Mutations in a minibinder against an Alcanivorax STAS/SEC14 domain-containing protein

Target sequence: MLTLIPFDDSRVVGVRISGKITRPEFDSMVKELEDVLTRHDKVRVYVELESFGGVALDTLLEDLKFGVRHWRDVERKVVVSDADWVRRLGSLSSRLFSSIQVKVFERDQEQEAKAWICEE

Starting binder: GEEAVERQLSGLDKVIEEEGVDPEQAERIYRYLEEKVRAYAASNPDEEKKREAREFVREIERRIRRIRRRRQ

A model of the two together, with the target as the first chain:
């Protein structure tokens, strides 16, 4: 399940993920990111992971394929999750795509996460 | 199975090729994926998911070896 999270900042695409992402849901997210890029040079991505039990392997693959295609287009990424393995892995993406500022937040830090992704 | 894992990873192979990713960066991408898959397996209590993850790791490592052989 992937649903969009509305933001007042037109640079930001927010998504909430629980469990497996379907192909139509993934394509919808990609369309939103591309729409932002028609108006801005860079996009900012805000991700909430809500599921107990983690993310499916095919979701990891789709995220990585997206990153390979668009890493030059993303300037900031937030991941919000209470899962320890997500928090540890979130920092590794900054080593792979160093042009992207990445921060990982716990779910009780949602307001801080939303403030940071919208900062200048 | 092994064929399903190969099919899933071939999608990533294609994107890497289409974007013209150089061999050193391609190896870093596969190593990053391997780390994520291992972390997923370590946190997942489901033995079937752990088995699937181990199959993914084996296929990823095969790709890394191919990249290294092409470079020298």
């Amino acid at each position: 399940m992937l649903t969009l999270i509305p933001f007042d900042d037109s640079r930001v695409v927010g998504v909430r993920i629980s469990g497996k992402i379907t192909r139509p849901e993934f394509d919808s997210m990609v369309k939103e990111l591309e729409d932002v890029l028609t108006r801005h040079d860079k996009v900012r991505v805000y991700v909430e992971l809500e599921s107990f039990g983690g993310v499916a392997l095919d979701t990891l693959l789709e995220d990585l394929k997206f990153g390979v295609r668009h890493w030059r287009d993303v300037e900031r990424k937030v991941v919000v999750s209470d899962a320890d393995w997500v928090r540890r892995l979130g920092s590794l993406s900054s080593r792979l795509f160093s042009s992207i500022q990445v921060k990982v937040f716990e779910r009780d830090q949602e307001q801080e996460a939303k403030a940071w992704i919208c900062e200048e | 199975g092994e064929e399903a894992v190969e099919r899933q990873l071939s999608g990533l192979d294609k994107v890497i090729e289409e974007e013209g990713v150089d061999p050193e960066q391609a190896e870093r991408i596969y190593r990053y994926l391997e780390e994520k898959v291992r972390a997923y397996a370590a946190s997942n209590p489901d033995e079937e998911k752990k088995r699937e993850a181990r199959e993914f790791v084996r296929e990823i490592e095969r790709r890394i070896r191919r990249i290294r052989r092409r470079r020298q």

Every structure and binding outcome described here was computed rather than measured.

Trial 1. Y40W changed a tyrosine in the binder's second helix that lay against the target's A56 and L57. The variant ranked better and became the template, the running best design. Tryptophan touched the target's L57, L60 and W85 and hydrogen-bonded to its V55 backbone, so the larger ring probably filled this hydrophobic patch more fully.

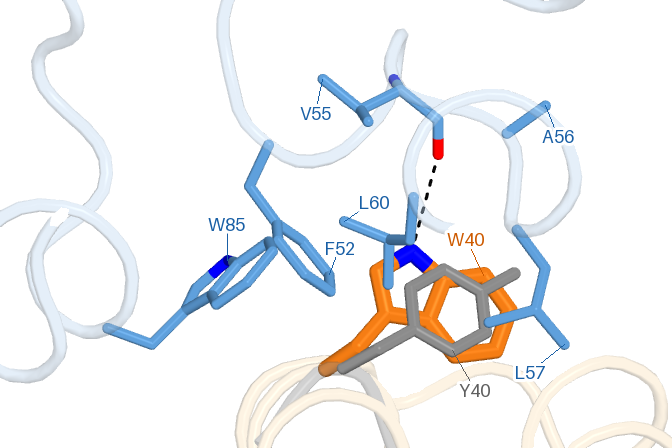
Y40W near the target's V55, L57, L60 and W85, with the old side chain gray, the new one orange and target residues blue. Only one of the repeated predictions is pictured each time, with dashes for its possible hydrogen bonds; the text follows the consensus of the predictions, so the two can differ.

Trial 2. L12K replaced a first-helix leucine resting on the target's L64 and K65. It came out far behind in the prediction, and no reliable binding arrangement emerged. A positive charge was presumably unwelcome between a leucine and another lysine.

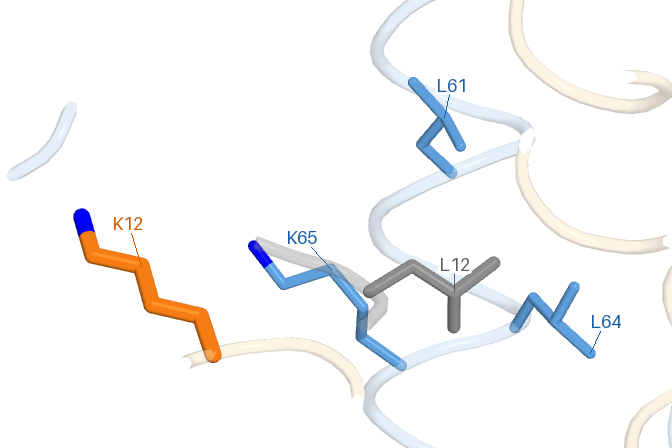
L12K laid onto the template's pose, beside target residues L61, L64 and K65.

Trial 3. V15M/K36V altered a first-helix valine touching the target's K65, V68 and R69, and a second-helix lysine touching its L89. The ranking was essentially unchanged, so the template stayed. Methionine kept the valine's partners and V36 added target L60, while the binder's F56 lost target L61. Both mutations may have been tolerated, or their effects may have cancelled.

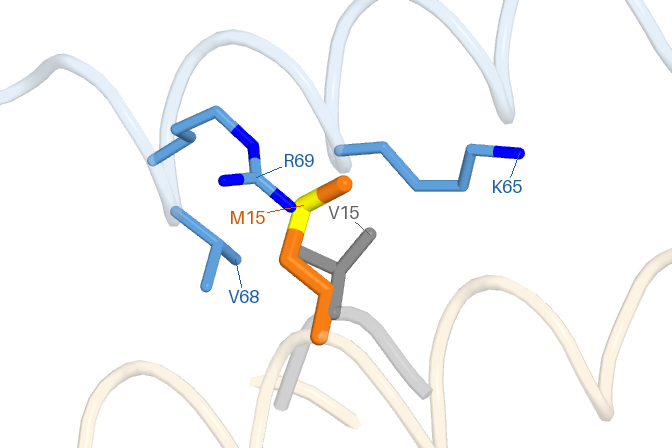
V15M with the target's K65, V68 and R69.

Trial 4. V15N/N44Y changed the same valine and a binder loop residue with no consistent target contact. This was a far poorer predicted binder, which could not be docked with confidence. Polar asparagine may have been ill-suited to covering the target's V68, though the tyrosine could also have been responsible.

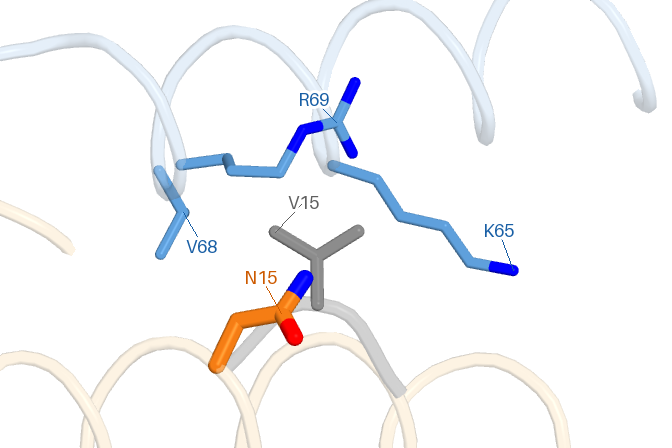
V15N and target residues K65, V68 and R69.

Trial 5. V15L/R28L paired another replacement of that valine with one of a second-helix arginine that grazed the target's L96. The pair ranked far worse. L28 met the target's R95 and L96, but L15 missed R69, and the binder's E18 and E19 lost their contacts with that arginine too. The first helix may have shifted, although neither mutation was tested alone.

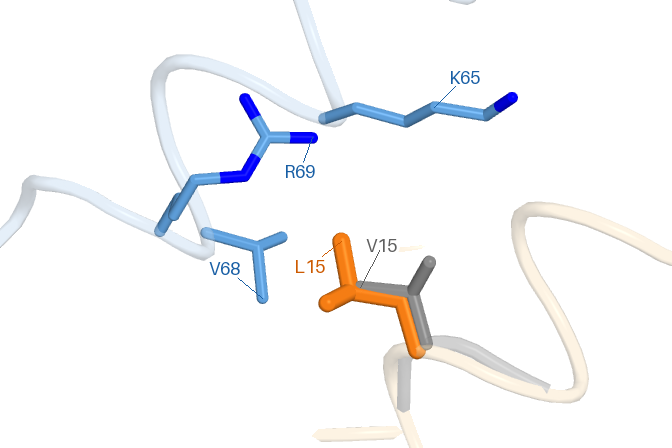
V15L by the target's K65, V68 and R69, with the old binder laid onto the new pose.

Trial 6. G11W put a large ring on the first helix, where glycine had only brushed the target's K65. The prediction placed it far behind. Tryptophan made no more contact than glycine, and the binder's L33 lost target L61. The bulk may have disturbed the fit, but the contacts hardly explained so large a drop.

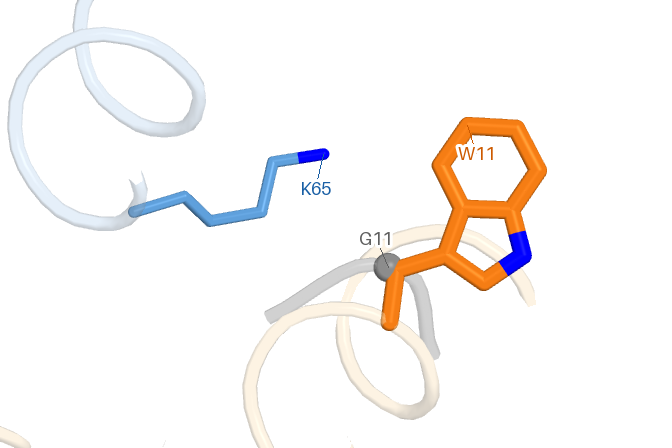
G11W next to the target's K65.

Trial 7. V21I/K36I changed a binder loop valine just within reach of the target's V68, and the lysine lying on its L89. The result was a better predicted binder, and both mutations entered the template. I21 settled against V68, and I36 touched both L60 and L89 of the target, although the binder's E52 and F56 lost contacts with target L57 and L61, respectively. Better hydrophobic coverage at either mutated site could have accounted for the gain.

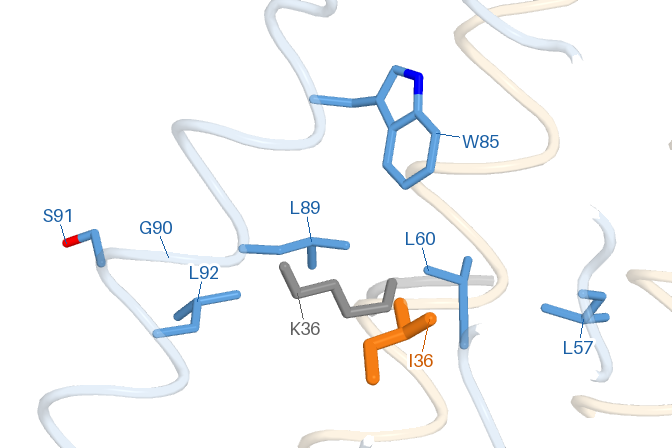
K36I among the target's L57, L60, W85 and L89.

Trial 8. I29E replaced a second-helix isoleucine nestled among the target's L64, V68 and L96. This variant ranked far worse. Glutamate kept V68 and reached F97 but lost both leucines. New contacts elsewhere, including a hydrogen bond from binder Q8 to target D58, apparently could not offset a charge in such oily surroundings.

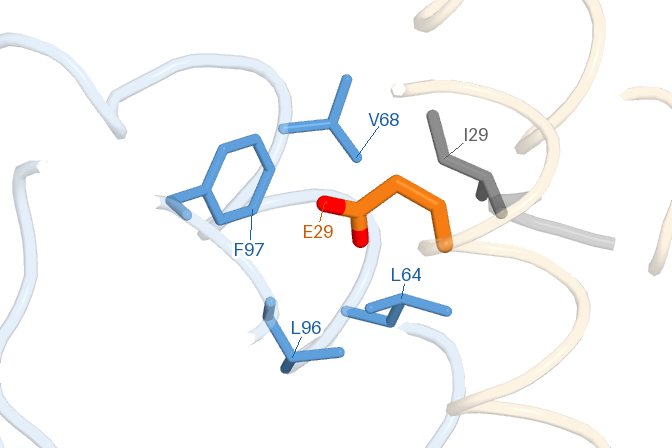
I29E with target residues L64, V68, L96 and F97.

Trial 9. Q25M/I36M changed two second-helix residues, a glutamine that skimmed the target's L96 and the isoleucine against its L60 and L89. The pair came out ahead in the prediction and was carried forward. M25 lay against the target's L96 and F97, while M36 kept the isoleucine's partners. The added nonpolar contact made position 25 a plausible source of the gain, though the two effects were not separated.

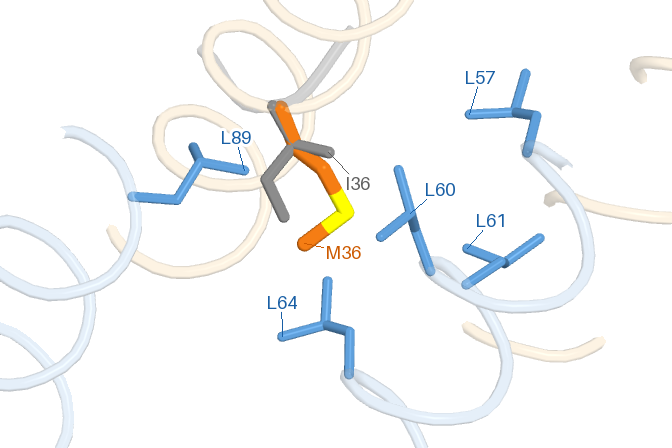
I36M amid the target's L57, L60, L61, L64 and L89.

Trial 10. A39L enlarged a second-helix alanine that touched the target's W85. It ranked better and joined the template. Leucine retained W85 and also reached the target's R88 and L89, probably filling space that a methyl group had left open.

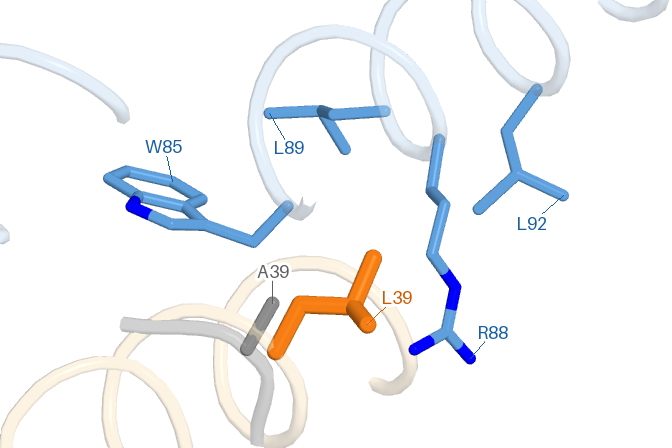
A39L facing the target's W85, R88, L89 and L92.

Trial 11. L12Q/M36V replaced the leucine on the target's L64 and K65 and the methionine on its L60 and L89. Together they made a poorer predicted binder. Q12 retained only L64, and V36 kept both partners, but the binder's V37 and L39 lost target L57 and L89, respectively. Polarity at 12, a shorter side chain at 36, or both may have loosened the interface.

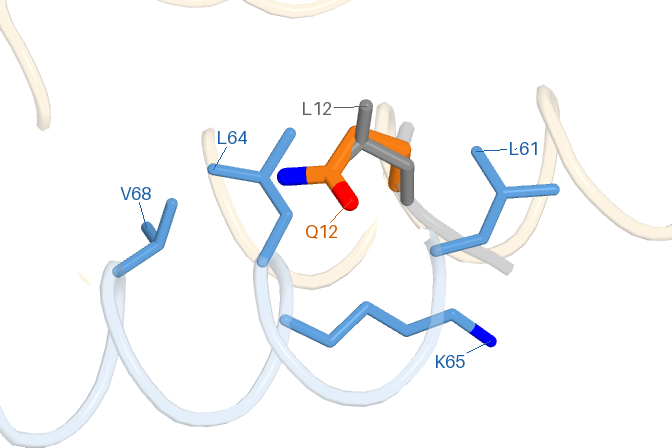
L12Q near target residues L61, L64, K65 and V68.

Trial 12. L39W exchanged the leucine spanning the target's W85, R88 and L89 for an aromatic residue. The variant fell behind in the prediction. Tryptophan held on to W85 and R88 but lost L89, suggesting that shape mattered more here than sheer size.

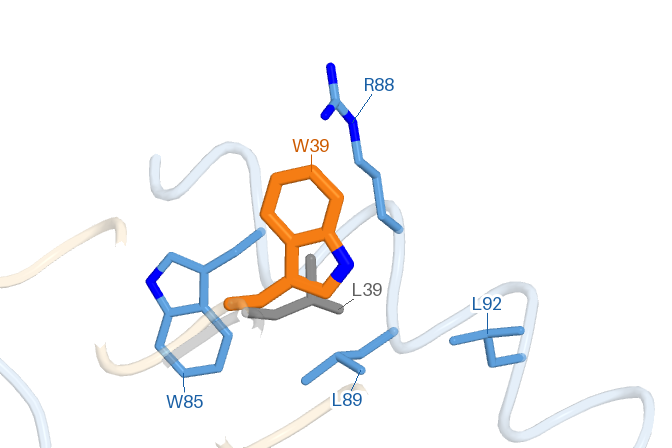
L39W with the target's W85, R88, L89 and L92.

Trial 13. L12E/L39I changed two leucines, one on the target's L64 and K65, the other on its W85, R88 and L89. This combination ranked worse. I39 kept all its partners, whereas E12 traded target L64 for L61 and formed no salt bridge with K65. Losing leucine at 12 seemed the likelier cause, given trial 2, but isoleucine's different branching may have contributed.

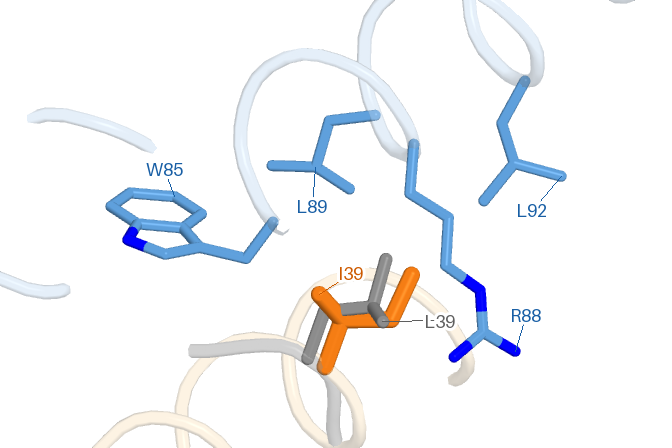
L39I beside the target's W85, R88, L89 and L92.

Trial 14. Y32V shortened a second-helix tyrosine that touched the target's L64, L89, L92, S93 and L96. The predicted binding was poorer. Valine reached only L92 and L96, and the binder's L12 and M25 lost target L64 and F97, respectively. A new salt bridge from binder E35 to target R95 apparently did not make up for the ring's broad coverage.

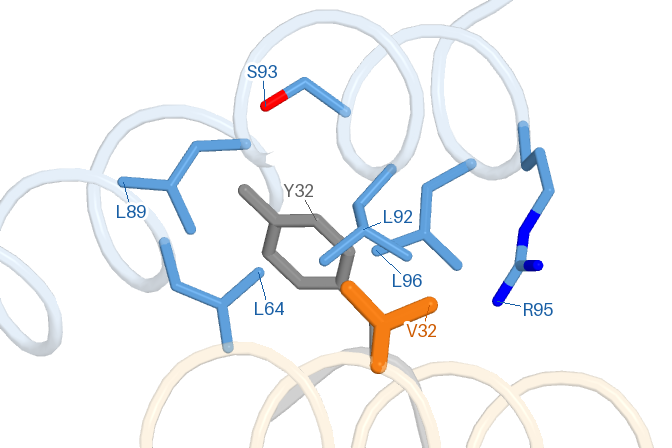
Y32V and target residues L64, L89, L92, S93, R95 and L96.

Trial 15. L39D/S43Y replaced the leucine on the target's W85, R88 and L89 and a second-helix serine also touching W85. In the prediction, the template stayed ahead. Aspartate formed a salt bridge with R88 but gave up L89, and tyrosine found no partner beyond W85. The ion pair may have been worth less than the lost nonpolar contact, though Y43 could have shared the blame.

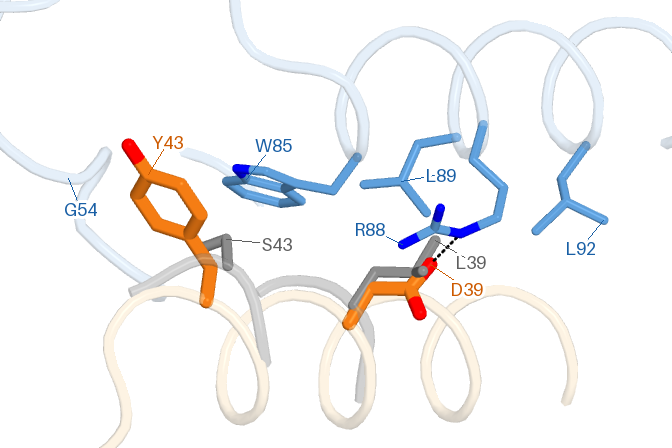
L39D/S43Y near the target's W85, R88, L89 and L92.

Trial 16. E18D/M36R changed a first-helix glutamate in slight contact with the target's R69, and the methionine against its L60 and L89. The design ranked far worse. D18 had no lasting target contact. R36 kept both leucines, hydrogen-bonded to the L60 backbone and paired with target D63, but the binder's Y32 and L39 lost target L89 and W85, respectively. Arginine may have crowded its neighbors, although its effect was not isolated.

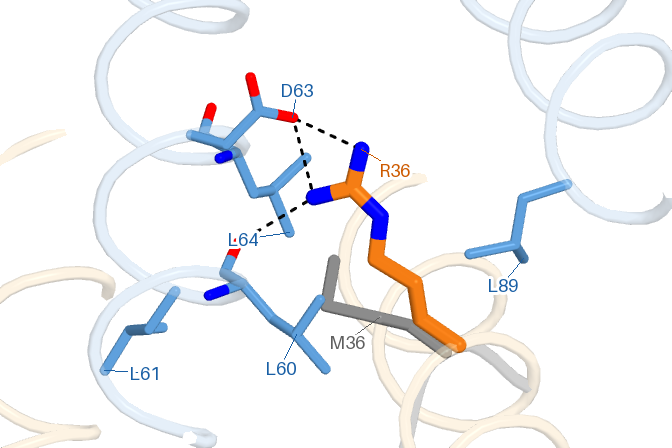
M36R among the target's L60, L61, D63, L64 and L89.

The best design was the template from trial 10, carrying V21I/Q25M/K36M/A39L/Y40W. It ranked far better than the starting binder, and its interface was predicted with confidence.

Final binder: GEEAVERQLSGLDKVIEEEGIDPEMAERIYRYLEEMVRLWAASNPDEEKKREAREFVREIERRIRRIRRRRQ

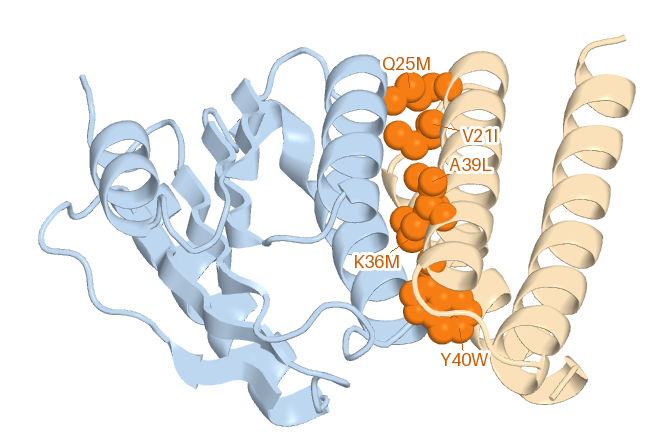
The final complex, with the target pale blue, the binder pale orange and side chains that differ from the start shown as orange spheres.

The predictions favored a binder that covered the target's hydrophobic helical face with well-fitted nonpolar side chains. On the binder's second helix, that meant isoleucine at 29 against target L64, V68 and L96, a broad tyrosine ring at 32, leucine at 39 reaching target L89, and tryptophan at 40 between target L57, L60 and W85. On the first helix, it meant leucine at 12 over target L64, and valine, or perhaps methionine, at 15 by target V68. Isoleucine at 21 and methionines at 25 and 36 also appeared suitable, though they arrived only in paired mutations.

The predictions argued against charge at binder positions 12 and 29, tryptophan at 11 or 39, and a small side chain at 32. Variants that gained salt bridges while giving up hydrophobic contacts ranked worse, so the computed preference was for keeping the target's leucines covered.